# Tuning a minibinder against ThiS

The target was ThiS, a thiamine biosynthesis protein from a Verrucomicrobiota bacterium, and the binder was a 76-residue miniprotein. All structures and binding changes here were computed predictions, not measurements.

Target: MERLGHGAYRDVKIIVNGQSHSIADPQTIDGLVQELKLIPETLLIEHNGKALHRGEWQRRAMQDGDKIELIRVVAGG

Starting design: QPLLPEDLARFTEDLVDLIREARAAGRSPSPAEVYVARPGESPLEAVRRAIREEGPIRNLEIYLGDEPPLRIERIQ

Backbone model:
């Protein structure tokens, strides 16, 4: 996709587990989880160093430069 | 004793509270550690002990006796 930097839409760049990721502006943490097709129930997310309860994800918007850490709990080997 | 999916979900939400508590106490995330749950110690109790000793843990394996371990790991 070309960058339509003059008003067609905007990308926000965030850092997810140390790697750059582009998202639509605006987008919430819940939206990111859905975009990445992650399993919510055993997913722990830190947004700029703050661990989030799952119920907070739809209210947490992301901004350019935000740091997201995605952590999962797995049973089994 | 295998953990049910509901147990893992509850554990994950409780883990958020533990991590918030640790960060409020000024602790930083620590490297991966391997912990063995003590007799009678639940997975959450083992994590609480690990965090108390080393601070918040991002890559943690907890061995629950004969059961497969619980892993708390970054997604790749």
């Amino acid at each position: 996709m070309e960058r339509l930097g003059h008003g067609a839409y905007r990308d926000v760049k965030i850092i997810v587990n140390g790697q750059s990721h582009s998202i639509a502006d605006p987008q919430t943490i819940d939206g990111l989880v859905q975009e990445l097709k992650l399993i919510p129930e055993t997913l722990l997310i830190e947004h700029n160093g703050k661990a989030l309860h799952r119920g907070e994800w739809q209210r947490r918007a992301m901004q350019d430069g935000d740091k997201i850490e995605l952590i999962r709990v797995v049973a089994g080997g | 004793q295998p953990l049910l999916p509901e147990d893992l979900a509850r554990f994950t939400e409780d883990l958020v509270d533990l991590i918030r508590e640790a960060r409020a106490a000024g602790r930083s995330p620590s490297p991966a550690e391997v912990y063995v749950a003590r007799p009678g110690e639940s997975p959450l109790e083992a994590v609480r002990r690990a965090i108390r000793e080393e601070g918040p843990i991002r890559n943690l394996e907890i061995y629950l006796g004969d059961e497969p371990p619980l892993r708390i790991e970054r997604i790749q």

The binder's first helix lay across target L44, A51 and V73, with hydrogen bonds to target H53. Its third strand and flanking loops paired backbone to backbone with target L70, R72, V74 and G76. A script chose the mutations, each time altering the working design, the best one so far. Mutations always refer to the binder.

## L8->Y and I72->M

Helix residue L8 rested against target T42 and A75, while strand residue I72 only grazed the target. With both mutations in place, predicted binding stayed level, and neither was kept. The tyrosine hydrogen-bonded to the backbone of target A75 and the methionine met target I71, but losses elsewhere may have offset these gains.

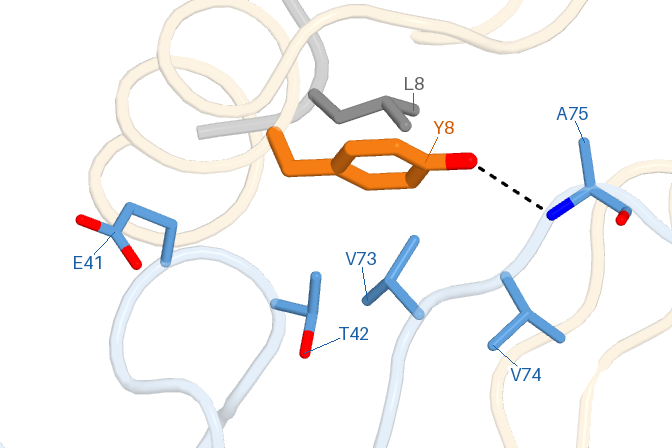
L8->Y, with the old side chain gray, the new one orange, and target E41, T42, V73, V74 and A75 blue. These views use one predicted model apiece and draw its polar contacts as dashes; only those that persist from model to model count as bonds in the text.

## L15->F and E73->V

Helix residue L15 touched target L44, and strand residue E73 formed a salt bridge with target R72. Predicted binding strength for this variant seemed level with the working design, which stayed unchanged. The phenylalanine shifted to target V73. The valine lost the bridge but kept its backbone hydrogen bond, suggesting that the charge was dispensable here.

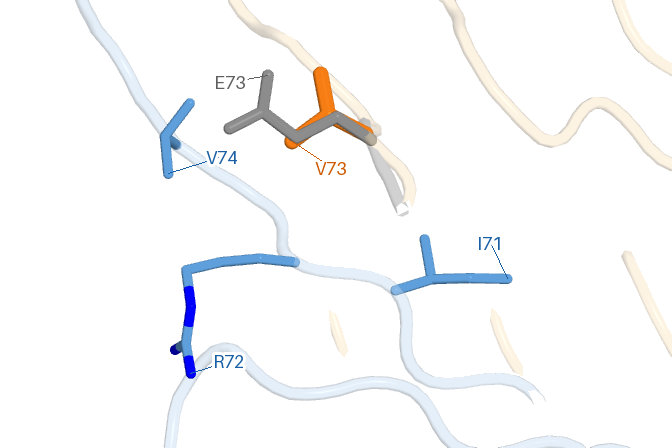
E73->V beside target I71, R72 and V74.

## L3->A and A46->V

Neither L3, in the opening loop, nor A46, in the second helix, had lasting contact with the target. So here's the deal with this variant: it was predicted to bind better, and became the working design. Both positions stayed off the interface, although binder L4 now reached target A75. Any benefit was probably indirect.

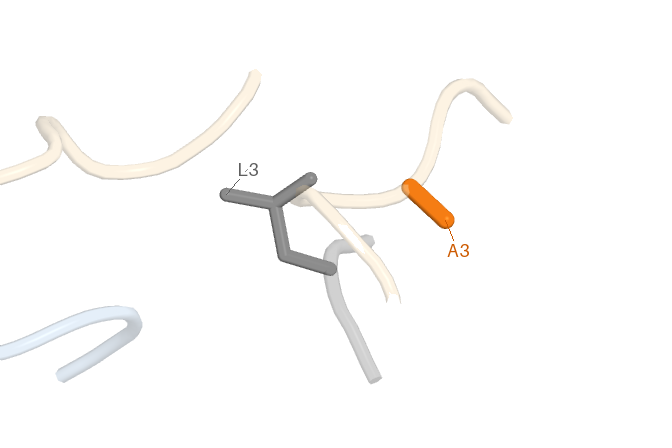
L3->A, with the old binder overlaid on the new pose and no target residue close enough to draw.

## P69->T and L70->Q

In the working design, loop residue P69 skimmed the target's tail, and binder L70, on the strand, leaned on target A75. Modelled binding under these mutations was impaired. The threonine made a backbone hydrogen bond with target G76, but the glutamine and binder L4 both lost their packing against target A75. That small nonpolar patch may need a hydrophobic partner.

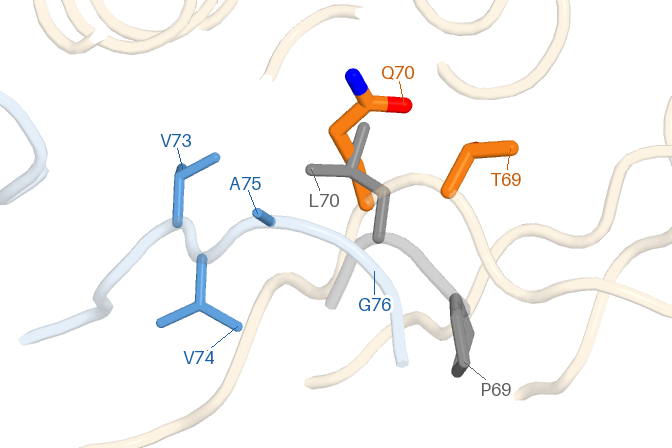
P69->T and L70->Q beside target V73, V74, A75 and G76.

## L8->Y and F11->Y

On the helix, L8 contacted target T42 and A75, and F11 covered target V73. With two tyrosines in place, predicted binding fell sharply. No reliable pose emerged, so contacts could not explain why. Since L8->Y had been tolerated earlier, a hydroxyl at position 11 facing nonpolar surface was a suspect, as was crowding between the rings.

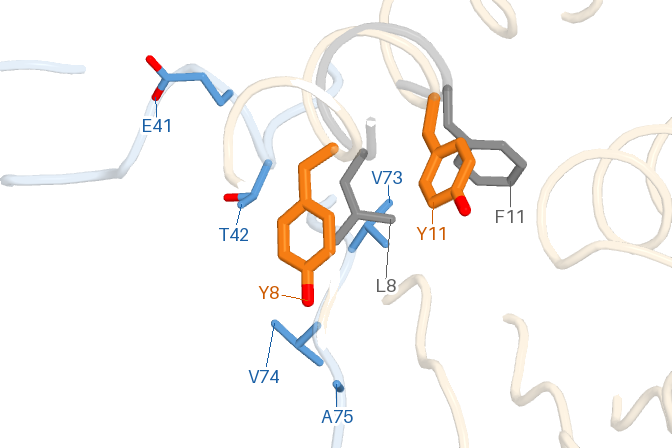
L8->Y and F11->Y with target E41, T42, V73, V74 and A75.

## A9->E and R58->G

Helix residue A9 touched target E41, while loop residue R58 paired with the charge of target E46. Predicted binding strength seemed lower than for the working design. The glutamate gained a salt bridge to target R54, but the glycine held nothing. Losing the arginine's bridge, or loosening its loop, may have outweighed the gain.

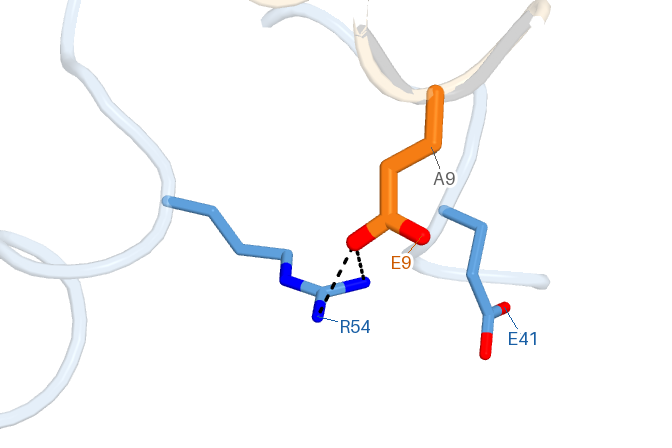
A9->E beside target E41 and R54.

## L4->M and E73->A

Binder L4 sat against target A75, and binder E73 bridged to target R72. The upshot was a variant predicted to bind worse. The methionine hardly reached the target, and the alanine kept only its backbone bond. Valine had shed the same bridge without evident cost, so lost packing seemed the likelier explanation.

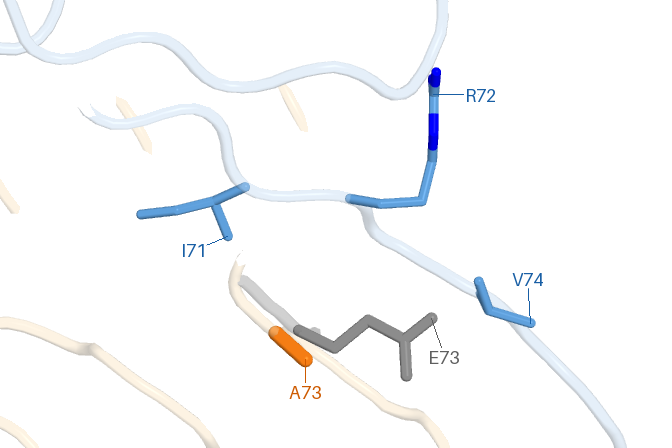
E73->A beside target I71, R72 and V74.

## V16->Q and E73->Q

Helix residue V16 nestled among target L44, A51, L52 and H53, while binder E73 faced target R72. Computed binding under the two glutamines was impaired. Binder Q73 still hydrogen-bonded to its partner, but Q16 retained only target L44, and binder E13 let go of target H53. A longer, polar side chain at 16 may have disturbed its neighbours.

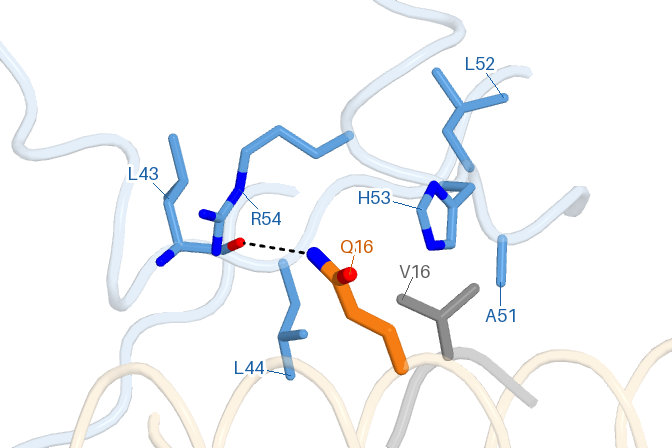
V16->Q among target L44, A51, L52 and H53.

## T12->I and I57->P

Helix residue T12 lay against target T42, L43, L44 and V73, and loop residue I57 brushed target I71. With these mutations in place, predicted binding rose, and both were carried forward.

The isoleucine kept the same partners, plausibly suiting that largely hydrophobic surface better than threonine's hydroxyl had. The proline made no stable contact but may have stiffened its loop, where binder R58 now lay against target I71. Either mutation could have been responsible.

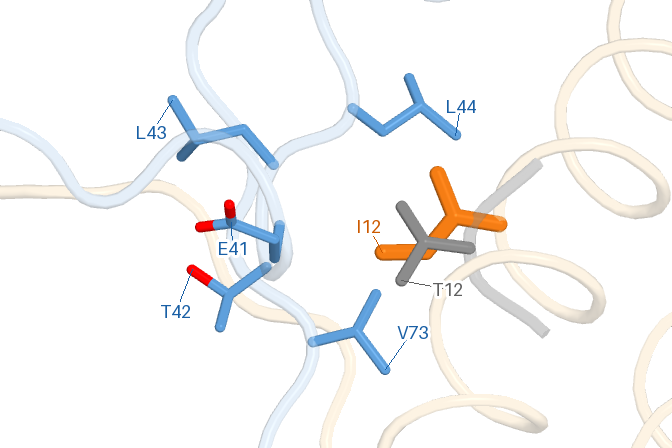
T12->I among target E41, T42, L43, L44 and V73.

## F11->L and R71->S

Binder F11 covered target V73, while strand residue R71 held target V74 through packing and a backbone bond. Predicted binding strength seemed far lower than for the working design. The leucine lost contact, the serine kept only the backbone bond, and binder R58 lost its bridges to target E46 and E69. The smaller side chains probably left the target's strand poorly covered.

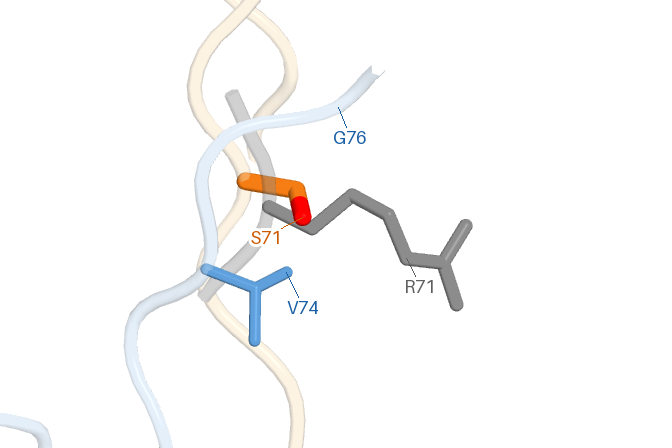
R71->S beside target V74 and G76.

## L15->W and R74->N

Binder L15 touched target L44, and strand residue R74 engaged target N17 and the charge of target E69. Here's the deal with this pair: it was predicted to bind far worse. The asparagine managed only a hydrogen bond to target E69. The tryptophan still met target L44, but binder F11, R20 and R58 each lost packing. Both excess bulk and the missing charge may have mattered.

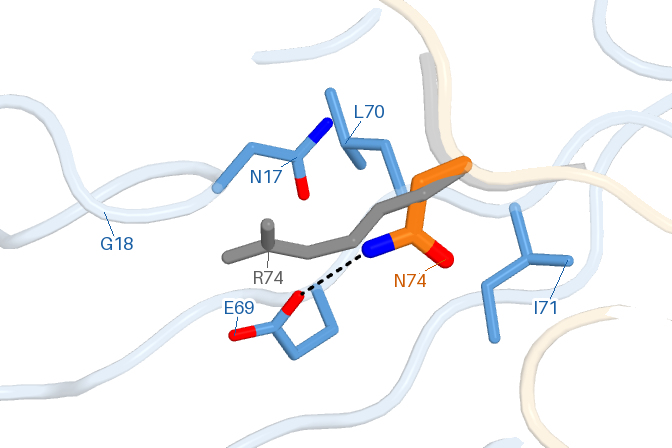
R74->N near target N17, G18 and E69.

## E61->V and E67->R

E61, on the binder's second strand, and E67, in the following loop, had no persistent target partners. Modelled binding under these mutations was improved, making this the working design. Neither new residue engaged the target, but binder P69 settled against target G76, and binder R71 hydrogen-bonded to that glycine's backbone. A subtle loop shift or the reduced negative charge might have helped.

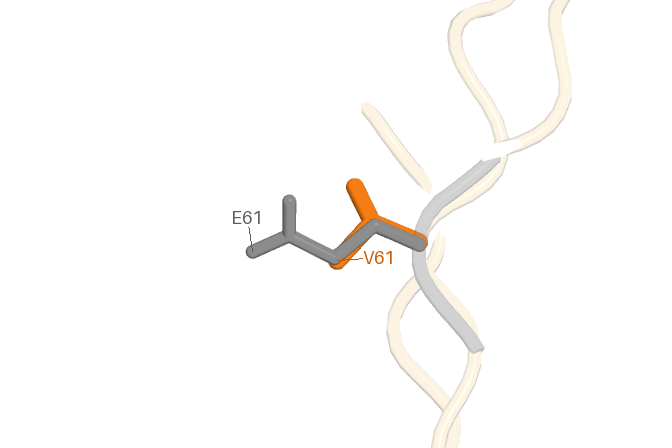
E61->V, with no target residue near enough to show.

## R58->E and P69->V

Binder R58 bridged target E46 and E69, while binder P69 rested on target G76. With the replacements in place, predicted binding fell. Both bridges vanished, and the valine kept its backbone bond without the proline's packing. Placing a glutamate near two target acids probably added repulsion.

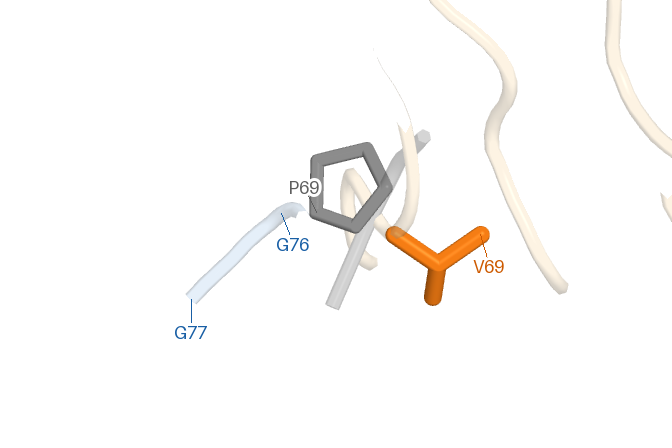
P69->V beside target G76 and G77.

## V16->A and R27->K

Binder V16 contacted target L44, A51, L52 and H53, whereas loop residue R27 had no regular partner. Predicted binding strength seemed level with the working design, which was retained. The alanine touched only target L44, and the lysine stayed free. Apparently valine's wider contacts were not essential.

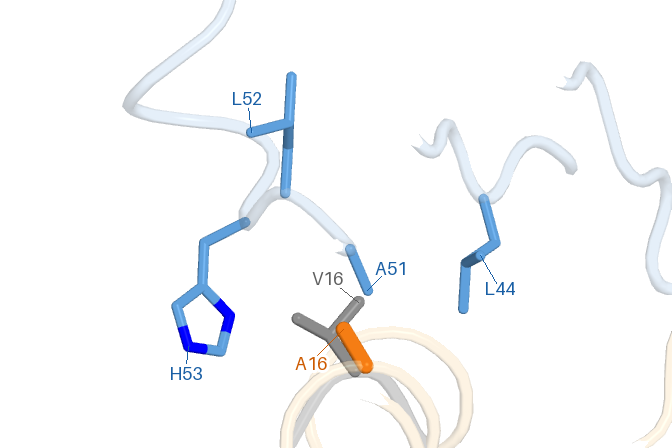
V16->A among target L44, A51, L52 and H53.

## V16->A and V36->P

The same trim of V16, facing the patch around target A51, came with a change to V36, off the interface on the binder's first strand. This time the variant was predicted to bind worse. The alanine again touched only target L44, and the proline gained no partner. Comparison with the previous design implicated proline, which lacks a backbone NH and often disrupts strands.

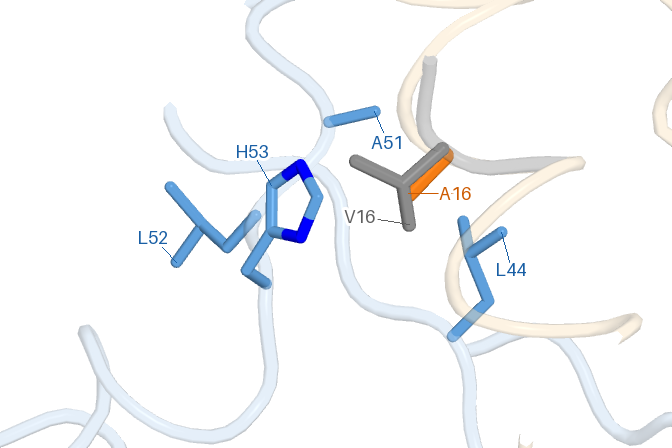
V16->A facing target L44, A51, L52 and H53.

## R20->Q and L70->A

Helix residue R20 contacted target A51 and bridged to target E56, despite the like charge of target K50 nearby. Binder L70 covered target V73 and A75. Computed binding under these mutations was severely impaired. The glutamine held on to target A51 but lost the bridge, while the alanine scarcely reached the target and contacts with target G76 thinned. Weakening two separate regions may explain the size of the drop.

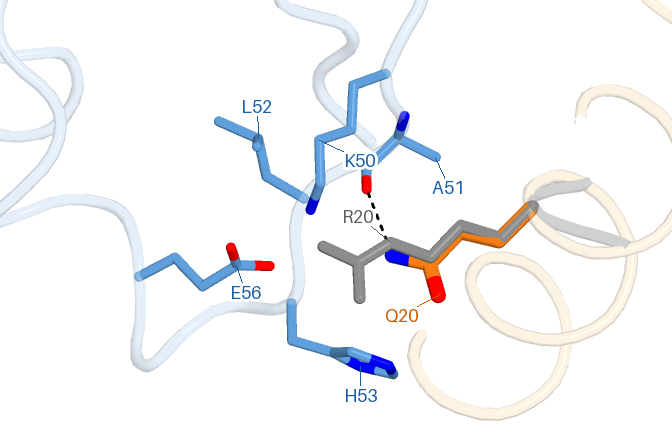
R20->Q near target K50, A51 and E56.

## V16->A and R38->L

Binder V16, against target L44 and the loop from A51 to H53, was changed alongside binder R38, a loop residue outside the interface. With both in place, predicted binding stayed level, and neither was adopted. The alanine kept target L44 and the leucine found no partner, again suggesting that position 16 tolerated a smaller side chain.

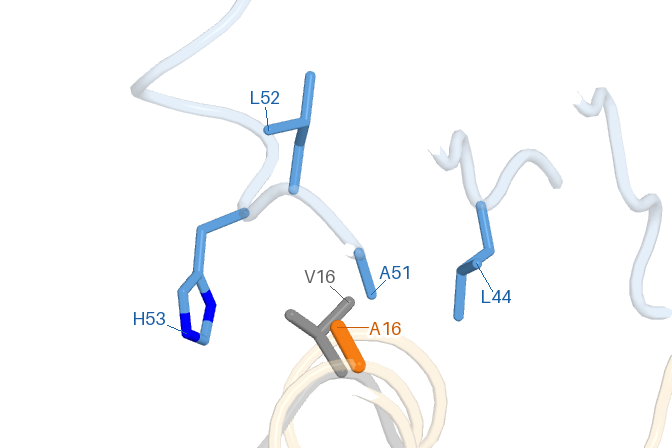
V16->A beside target L44, A51, L52 and H53.

## The final design

The best design combined L3->A, A46->V, T12->I, I57->P, E61->V and E67->R. It was predicted to bind far better than the start, with a confidently modelled interface. Of the new residues, only I12 consistently touched the target.

Final design: QPALPEDLARFIEDLVDLIREARAAGRSPSPAEVYVARPGESPLEVVRRAIREEGPPRNLVIYLGDRPPLRIERIQ

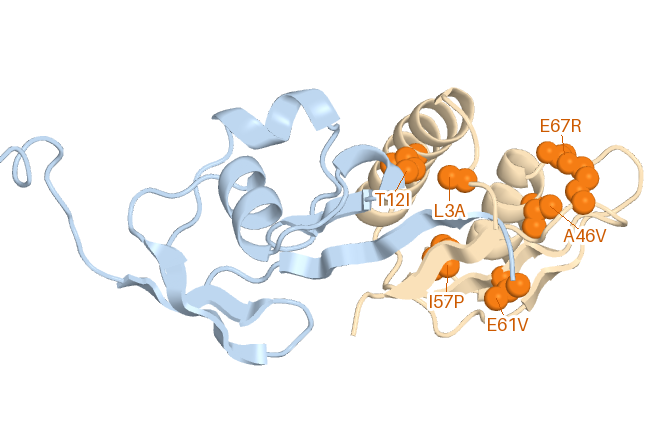
The final complex, with the target pale blue, the binder pale orange and the mutated side chains as orange spheres.

## What ThiS wants from a binder

The predictions favored a hydrophobic helix face, with binder F11, I12, L15 and I19 covering the surface around target L44 and V73. Position 16 suited a small nonpolar residue, while binder E13 and D17 supplied hydrogen bonds to target H53.

They also favored a strand paired with the target's tail, supported by packing from binder P69, L70, R71 and I75. Arginines met the target's acids: binder R20 with target E56, binder R23 and R58 with target E46, and binder R58 and R74 with target E69.

The predictions argued against replacing binder F11 with leucine or tyrosine, making binder L70 small or polar, or removing the arginines at 20, 58, 71 and 74. Tryptophan at 15, glutamine at 16 and proline at 36 also appeared in poorer designs. Because mutations came in pairs, these preferences remain inferences. Positions outside the interface deserve attention too, since every pair that improved predicted binding included at least one.